# Changes to a nanobody against an ArsC family reductase

Target, an ArsC family reductase: MPSVTLYSIPNCDTMKKARAWLAEHPLDVVFHDYKKQGVSPELIQGWLALGATLDTLLNRKGTTWRKLDDASRAQAEQPDGAVALMVAQPSLIKRPVLVCDGQVLVGFSDASYQAFFAGRL

Starting nanobody (VHH): QVQLQESGGGLVQPGGSLRLSCAASGFTVIDYSMSWVRQAPGEGREWVSSIASGGDSTYYADSVKGRFTIARDNVKNTLYLLMDSLKSDDTAVYYCARADSETQKRSWGQGTQVTVSS

Predicted structure:
């Protein structure tokens, strides 16, 4: 049974949808609550090593992004700056992040999960 | 009450070095992400460097990488910026800042002027 790690906060609507989708399939799901356990730079670098990009990880459409000052938004344009910003403000990370079999998927939609898991269950 | 006080700025020739200090009170610097941000006359604020809470992870703007070093002294509750190989483009007021993930706001110091001129 494939092992899945799901990174998020527990009260996010997209995380609830992702957990419900995963529960309908023969998957061994481990949840990492990064509000309680924190987000380390090593965790972010791990996702990047698996193929995520800073552009896909960084939530530029949410309220947290819109409330940032101009210096912080400009900081996010640099690789080190984006990592530093997400470590300091984990709410800027798109939720959830899924890791399975050395691959990463950011965010949730039924279509993206269907495509990600196609032929692997 | 959170307070940040920068010092150590001054006039220096190109190629010179300075160490900036940021004395913190009302909180413990290791528990927060801390940053240096600078502002040149007539410009917006520019992020320079950060150090992550609880650890040794440091981050630098491309413009200062290899020349500047961020550090903290947990005994003195003080953040530092060690600046080497200074250029005229580094002329700015340098601010110490603390991130607060609860409020999404930074707490700022008063700033210290760095002037690089021949």
């Amino acid at each position: 049974m494939p092992s899945v790690t799901l990174y998020s906060i527990p009260n996010c609507d997209t995380m609830k949808k992702a957990r419900a989708w995963l529960a309908e399939h023969p998957l061994d799901v481990v949840f990492h609550d990064y509000k309680k356990q924190g987000v380390s730079p090593e965790l972010i670098q791990g996702w990047l090593a698996l193929g995520a990009t800073l552009d896909t990880l960084l939530n530029r459409k949410g309220t947290t992004w819109r409330k940032l000052d101009d210096a912080s938004r400009a900081q996010a344009e640099q690789p080190d700056g984006a990592v530093a910003l997400m470590v300091a403000q984990p709410s800027l990370i798109k939720r959830p992040v899924l890791v399975c079999d050395g691959q990463v998927l950011v965010g949730f939609s039924d279509a993206s999960y269907q495509a990600f898991f196609a032929g692997r269950l | 009450q959170v307070q940040l006080q920068e010092s150590g700025g001054g006039l220096v020739q190109p190629g010179g070095s300075l160490r900036l200090s940021c004395a913190a009170s009302g909180f413990t610097v290791i528990d927060y992400s801390m940053s240096w941000v600078r502002q040149a006359p007539g410009e917006g604020r520019e992020w320079v460097s950060s150090i992550a809470s609880g650890g040794d992870s440091t981050y630098y703007a491309d413009s200062v990488k290899g020349r500047f070093t961020i550090a903290r002294d947990n005994v003195k509750n003080t953040l530092y910026l060690l600046m080497d190989s200074l250029k005229s483009d580094d002329t700015a007021v340098y601010y110490c800042a603390r991130a607060d993930s609860e409020t999404q706001k930074r707490s700022w110091g008063q700033g210290t002027q760095v002037t690089v001129s021949s």

The site was a mostly helical surface. Target P41, V83, A84 and A88 offered a nonpolar patch beside the acidic D80, while the stretch from T64 to Q78 was more polar. The binder's CDR2 lay on the patch and its CDR3 reached the polar stretch. From the framework, W47 rested against target Q75, D80 and G81, and K65 formed a salt bridge with D80. Binder Y60 and D62 made backbone hydrogen bonds to target D80 and Q78, respectively.

All structures and effects on binding came from computational prediction, and none was measured. Numbering runs sequentially along each chain rather than by an antibody scheme. Each round changed the current lead, initially the starting nanobody.

## Round 1: S57→M/Y59→H

In CDR2, S57 lay against target P41, and Y59 covered target D80, V83 and A84. Predicted binding was greatly reduced. The variant could not be placed reliably. The smaller, more polar histidine may have suited the patch poorly, but its effect could not be separated from methionine's.

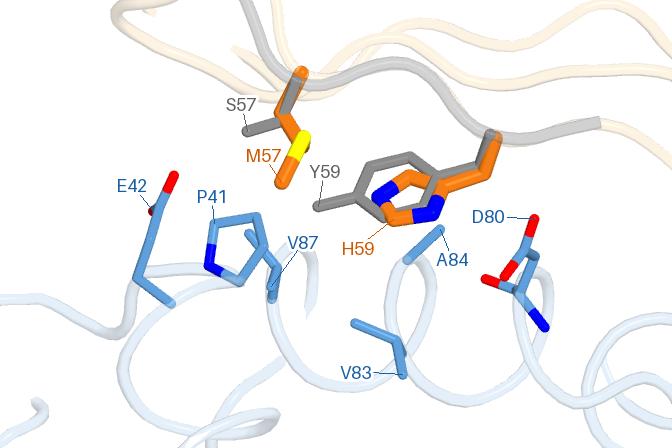
S57→M/Y59→H near target P41, D80, V83 and A84, with old side chains in gray, new ones in orange and target residues in blue. Each close-up shows one of several predicted models, with close polar atoms joined by dashes; only those that persist from model to model count as bonds in the text.

## Round 2: A52→S

Binder A52, in CDR2, only grazed target V87. Serine brought a predicted loss. It kept no consistent contact, and its hydroxyl was perhaps a poor match for the nonpolar valine.

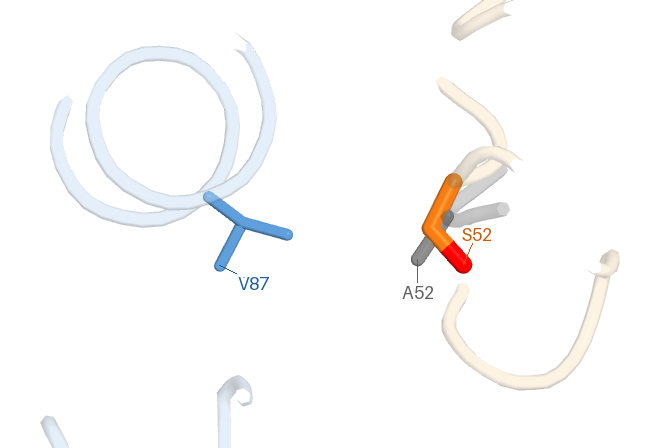
A52→S beside target V87.

## Round 3: S33→F/D100→T

S33 in CDR1 sat against target A88, while D100 in CDR3 had no regular partner. The pair gave a large predicted loss. No dependable binding mode emerged. Phenylalanine may have crowded A88, although neither change was tested alone.

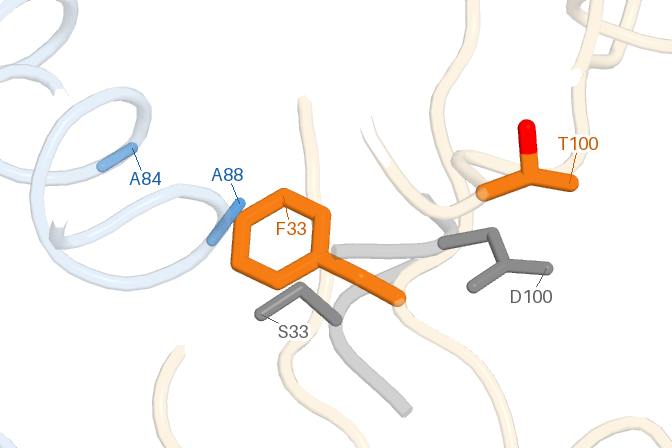
S33→F/D100→T with target A84 and A88.

## Round 4: S57→G/Y59→R

This round removed the serine side chain next to target P41 and put arginine in place of the ring over D80, V83 and A84. Predicted binding was sharply reduced. The modelled complex was too uncertain to show whether arginine paired with D80. A looser loop or lost ring packing could have been responsible.

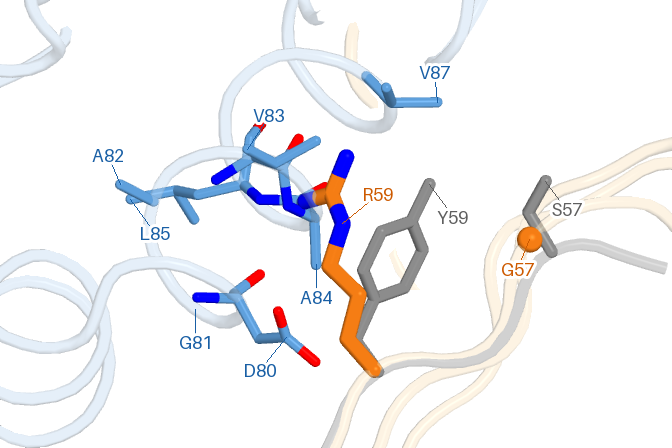
S57→G/Y59→R laid onto the earlier design's pose, near target D80, V83, A84 and V87.

## Round 5: A52→L/Q104→N

Binder A52 lay at the edge of target V87, and Q104 in CDR3 leaned on target T64. A large predicted loss followed. With the binder's position unresolved, no contacts could explain it, though leucine may have needed more room than was available.

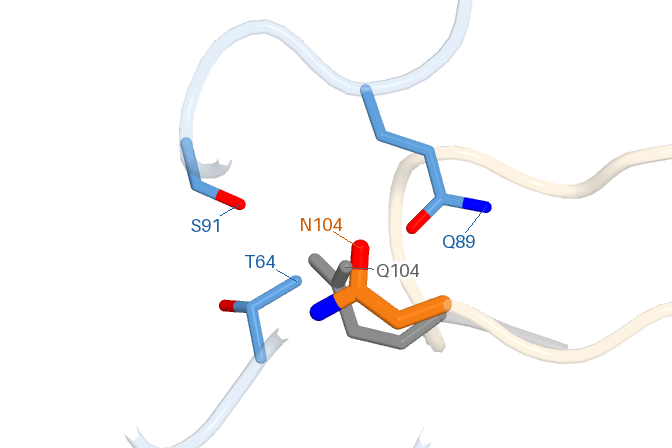
The Q104→N change with target T64, Q89 and S91.

## Round 6: S33→F/S50→Q

Two small residues were enlarged: S33, against target A88, and CDR2's S50, which brushed target Q75 and A84. Predicted binding was much reduced, and the model found no convincing placement. Both variants containing F33 had now fared badly, which suggested crowding without proving it.

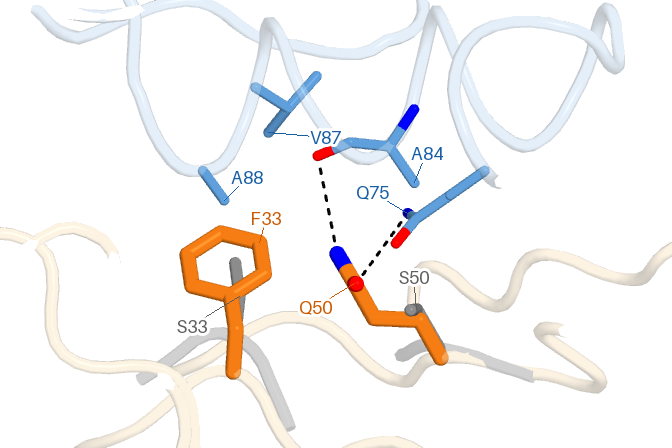
S33→F/S50→Q near target Q75, A84, V87 and A88.

## Round 7: Y59→V/R106→Q

Binder Y59 covered target D80, V83 and A84, and R106 in CDR3 hydrogen-bonded to target S72 and Q75. Replacing both caused a large predicted loss. New contacts could not be assigned, but shortening both side chains plausibly weakened two parts of the interface at once.

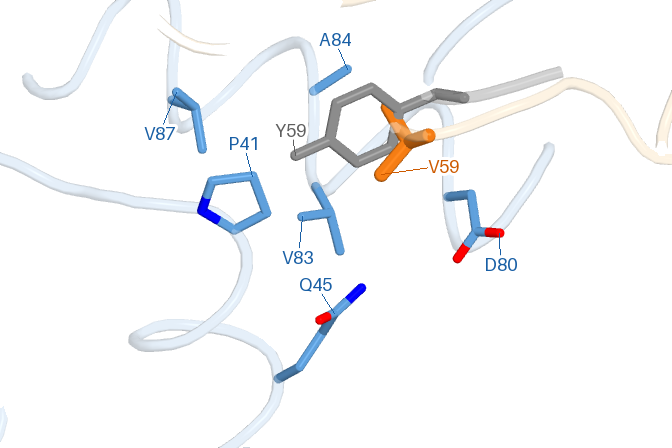
The Y59→V change among target P41, D80, V83 and A84.

## Round 8: Y59→I/A99→L

Branched aliphatic residues replaced Y59, over target D80, V83 and A84, and CDR3's A99, which just reached target A88. Predicted binding was heavily reduced. No trustworthy complex resulted. Isoleucine may have been a poor substitute for a flat ring, though leucine's share was unknown.

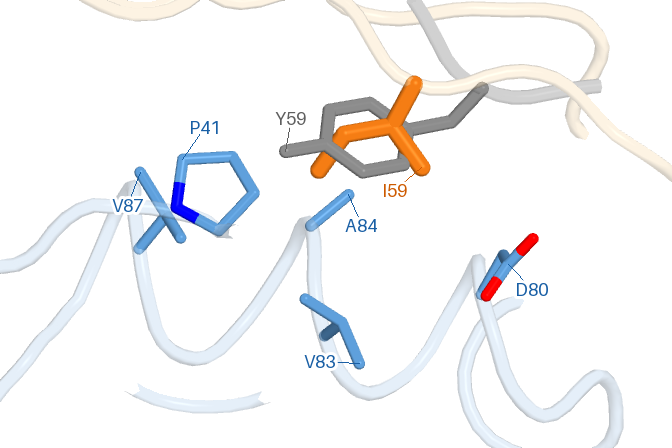
The Y59→I change with target P41, D80, V83 and A84.

## Round 9: S57→L/Y59→F

Both S57, at target P41, and Y59, at target D80, V83 and A84, became more hydrophobic. The predicted loss was large, and the starting nanobody remained the current lead. The variant had no reliable orientation, leaving either leucine's bulk or a lost hydroxyl as a possible cause.

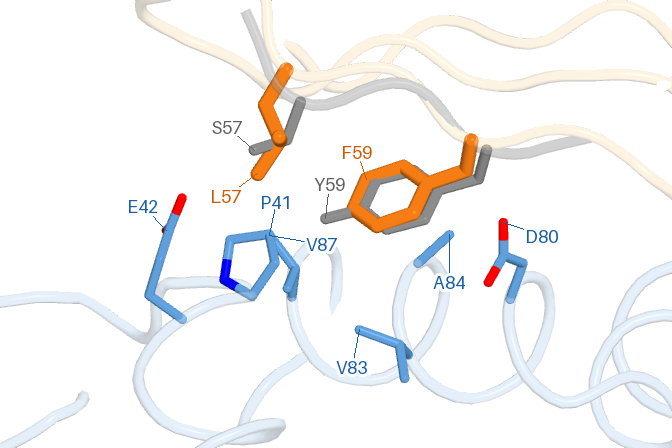
S57→L/Y59→F near target P41, E42, D80, V83 and A84.

## Round 10: D100→E/Q104→A

In CDR3, D100 lacked a stable contact and Q104 rested on target T64. Predicted binding was improved, and this variant became the current lead. E100 lightly touched target Q89, while A104 nestled against T64, K67 and L68. The small methyl group may have let the loop settle closer, although the two changes were not separated.

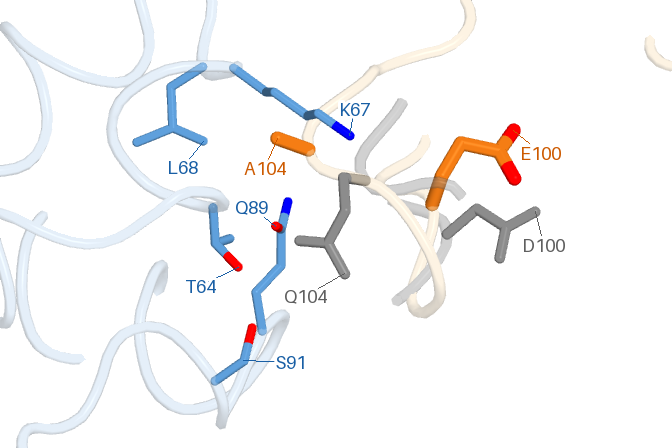
D100→E/Q104→A with target T64, K67, L68 and Q89.

## Round 11: E100→D/A104→F

E100, at the fringe of target Q89, returned to aspartate, and A104, against target T64, K67 and L68, gained a ring. The result was a predicted loss. D100 made a backbone hydrogen bond to Q89, and F104 met T64, K67 and Q89 but no longer packed against L68. The ring possibly held the loop away from that leucine, though the reversion may also have mattered.

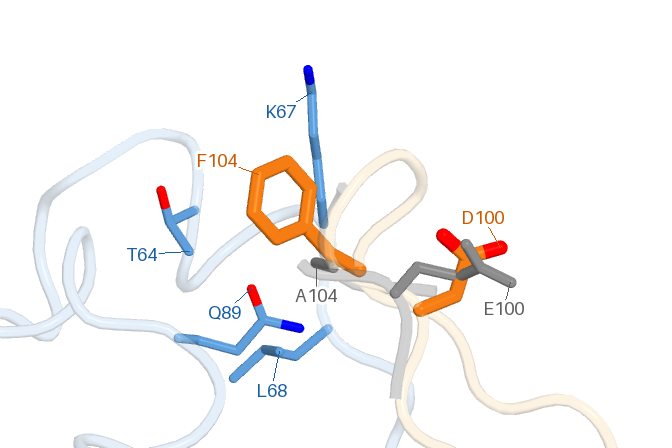
E100→D/A104→F beside target T64, K67, L68 and Q89.

## Round 12: Y59→F

In the current lead, Y59 contacted target P41, D80, V83 and A84. Removing its hydroxyl gave a predicted gain, and the change was carried forward. F59 kept the same partners, so the largely nonpolar patch probably preferred a plain ring. Elsewhere, binder R106 traded its hydrogen bond to target Q75 for a salt bridge with D69. The result pointed to S57→L as the likelier problem in round 9, although CDR3 had changed since then.

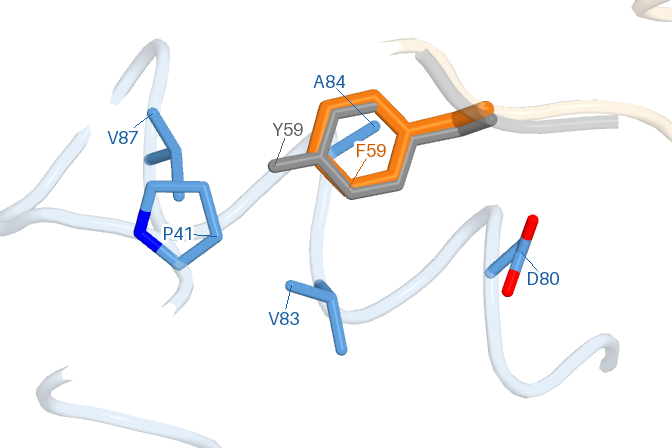
Y59→F among target P41, D80, V83, A84 and V87.

## Round 13: T58→I

T58 in CDR2 made only marginal contact with target D80. With isoleucine, predicted binding was reduced. I58 had no lasting partner, and neighbouring Y60 lost its backbone hydrogen bond to D80. Threonine may therefore have helped hold this strand in position.

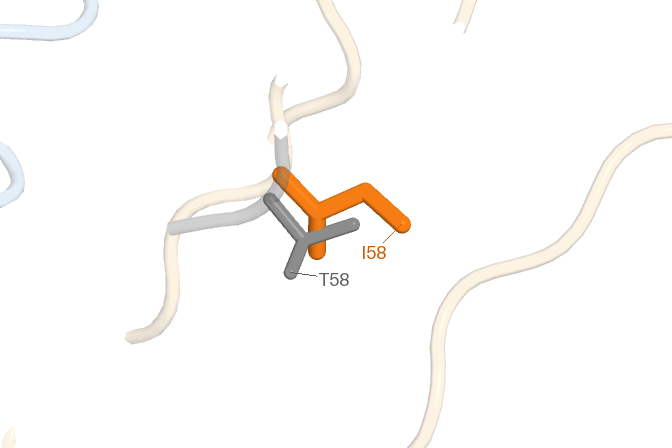
T58→I, with no target residue close enough to be drawn.

## Round 14: R106→K

Binder R106 formed a salt bridge with target D69 and a hydrogen bond to S72. Predicted binding was essentially unchanged, so the current lead kept arginine. K106 retained the bond to S72, but the salt bridge disappeared, as did a backbone hydrogen bond from binder E100 to target Q89. A long, positively charged hydrogen-bond donor seemed sufficient here.

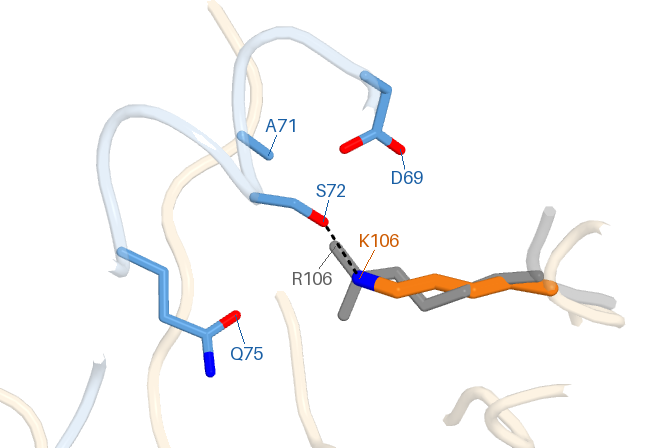
R106→K near target D69, A71, S72 and Q75.

## Round 15: R106→L

The same arginine, bonded to target D69 and S72, was exchanged for a nonpolar residue. This produced a predicted loss. L106 only skimmed those two residues, and the contrast with lysine suggested that the position needed polar reach.

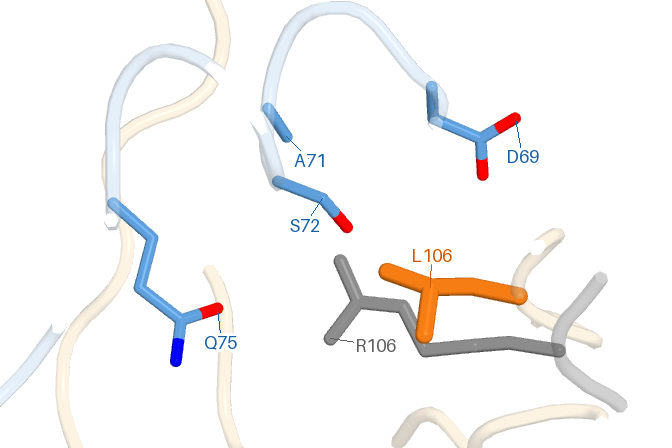
R106→L near target D69, A71, S72 and Q75.

## Round 16: A99→Y/E100→D

Binder A99 scarcely reached target A88, and E100 made a backbone hydrogen bond to target Q89. Predicted binding was improved, and both changes were kept. Y99 lay against target L68, A88 and Q89 and hydrogen-bonded to Q89, while D100 had no persistent contact.

Other CDR3 contacts shifted too. S101 gained a backbone hydrogen bond to target Q89, and K105 bonded to the backbone of target K67. R106 regained target Q75 and gave up its salt bridge with D69. Tyrosine plausibly filled unused space, although its contribution was not isolated.

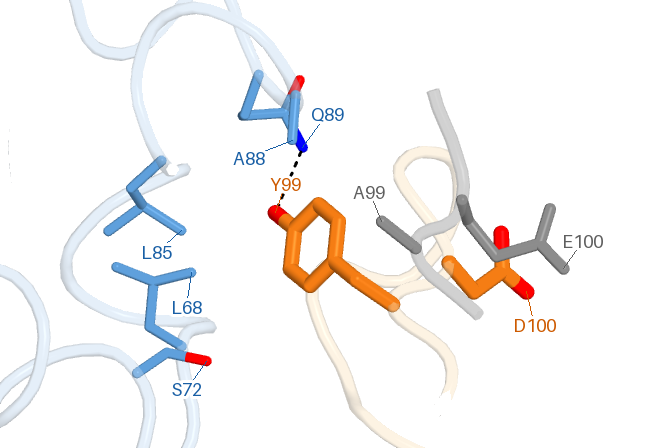
A99→Y/E100→D with target L68, S72, L85, A88 and Q89.

## The final design: Y59→F/A99→Y/Q104→A

The round 16 variant was the best overall, with position 100 back at its original aspartate. Its predicted binding was greatly improved over the start, and its interface was modelled with confidence.

Final sequence: QVQLQESGGGLVQPGGSLRLSCAASGFTVIDYSMSWVRQAPGEGREWVSSIASGGDSTFYADSVKGRFTIARDNVKNTLYLLMDSLKSDDTAVYYCARYDSETAKRSWGQGTQVTVSS

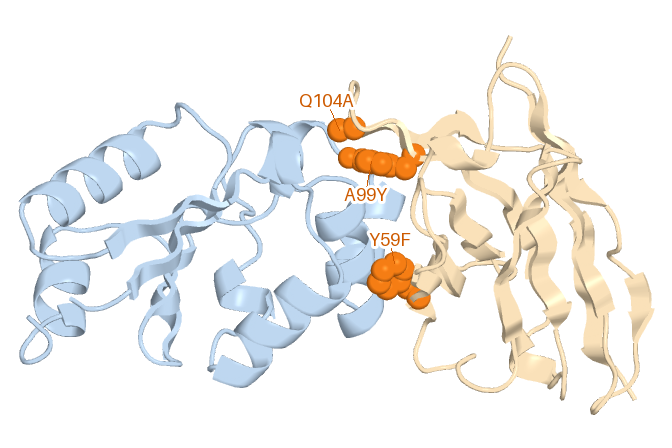
The whole final complex, with the target in pale blue, the binder in pale orange and the side chains of Y59→F/A99→Y/Q104→A as orange spheres.

## What this target wants from a binder

The predictions favored two aromatic anchors on the binder. Phenylalanine at 59 covered target P41, D80, V83 and A84, and tyrosine at 99 combined packing around L68 and A88 with a hydrogen bond to Q89. The better designs also had a small residue at 104, near target K67, and a long, positive donor at 106, facing S72. A salt bridge to D69 appeared dispensable.

The framework carried much of the rest. Binder W47, Y60, D62 and K65 held the region around target Q78 and D80, and W108 lay on target A71.

The predictions also favored keeping A52 and T58, and disfavored leucine at 106. Bulkier residues at 33, 50, 52 and 57, phenylalanine at 104, and histidine, arginine or branched aliphatic residues at 59 all accompanied predicted losses. These were tested only in pairs, so the case against each is less certain.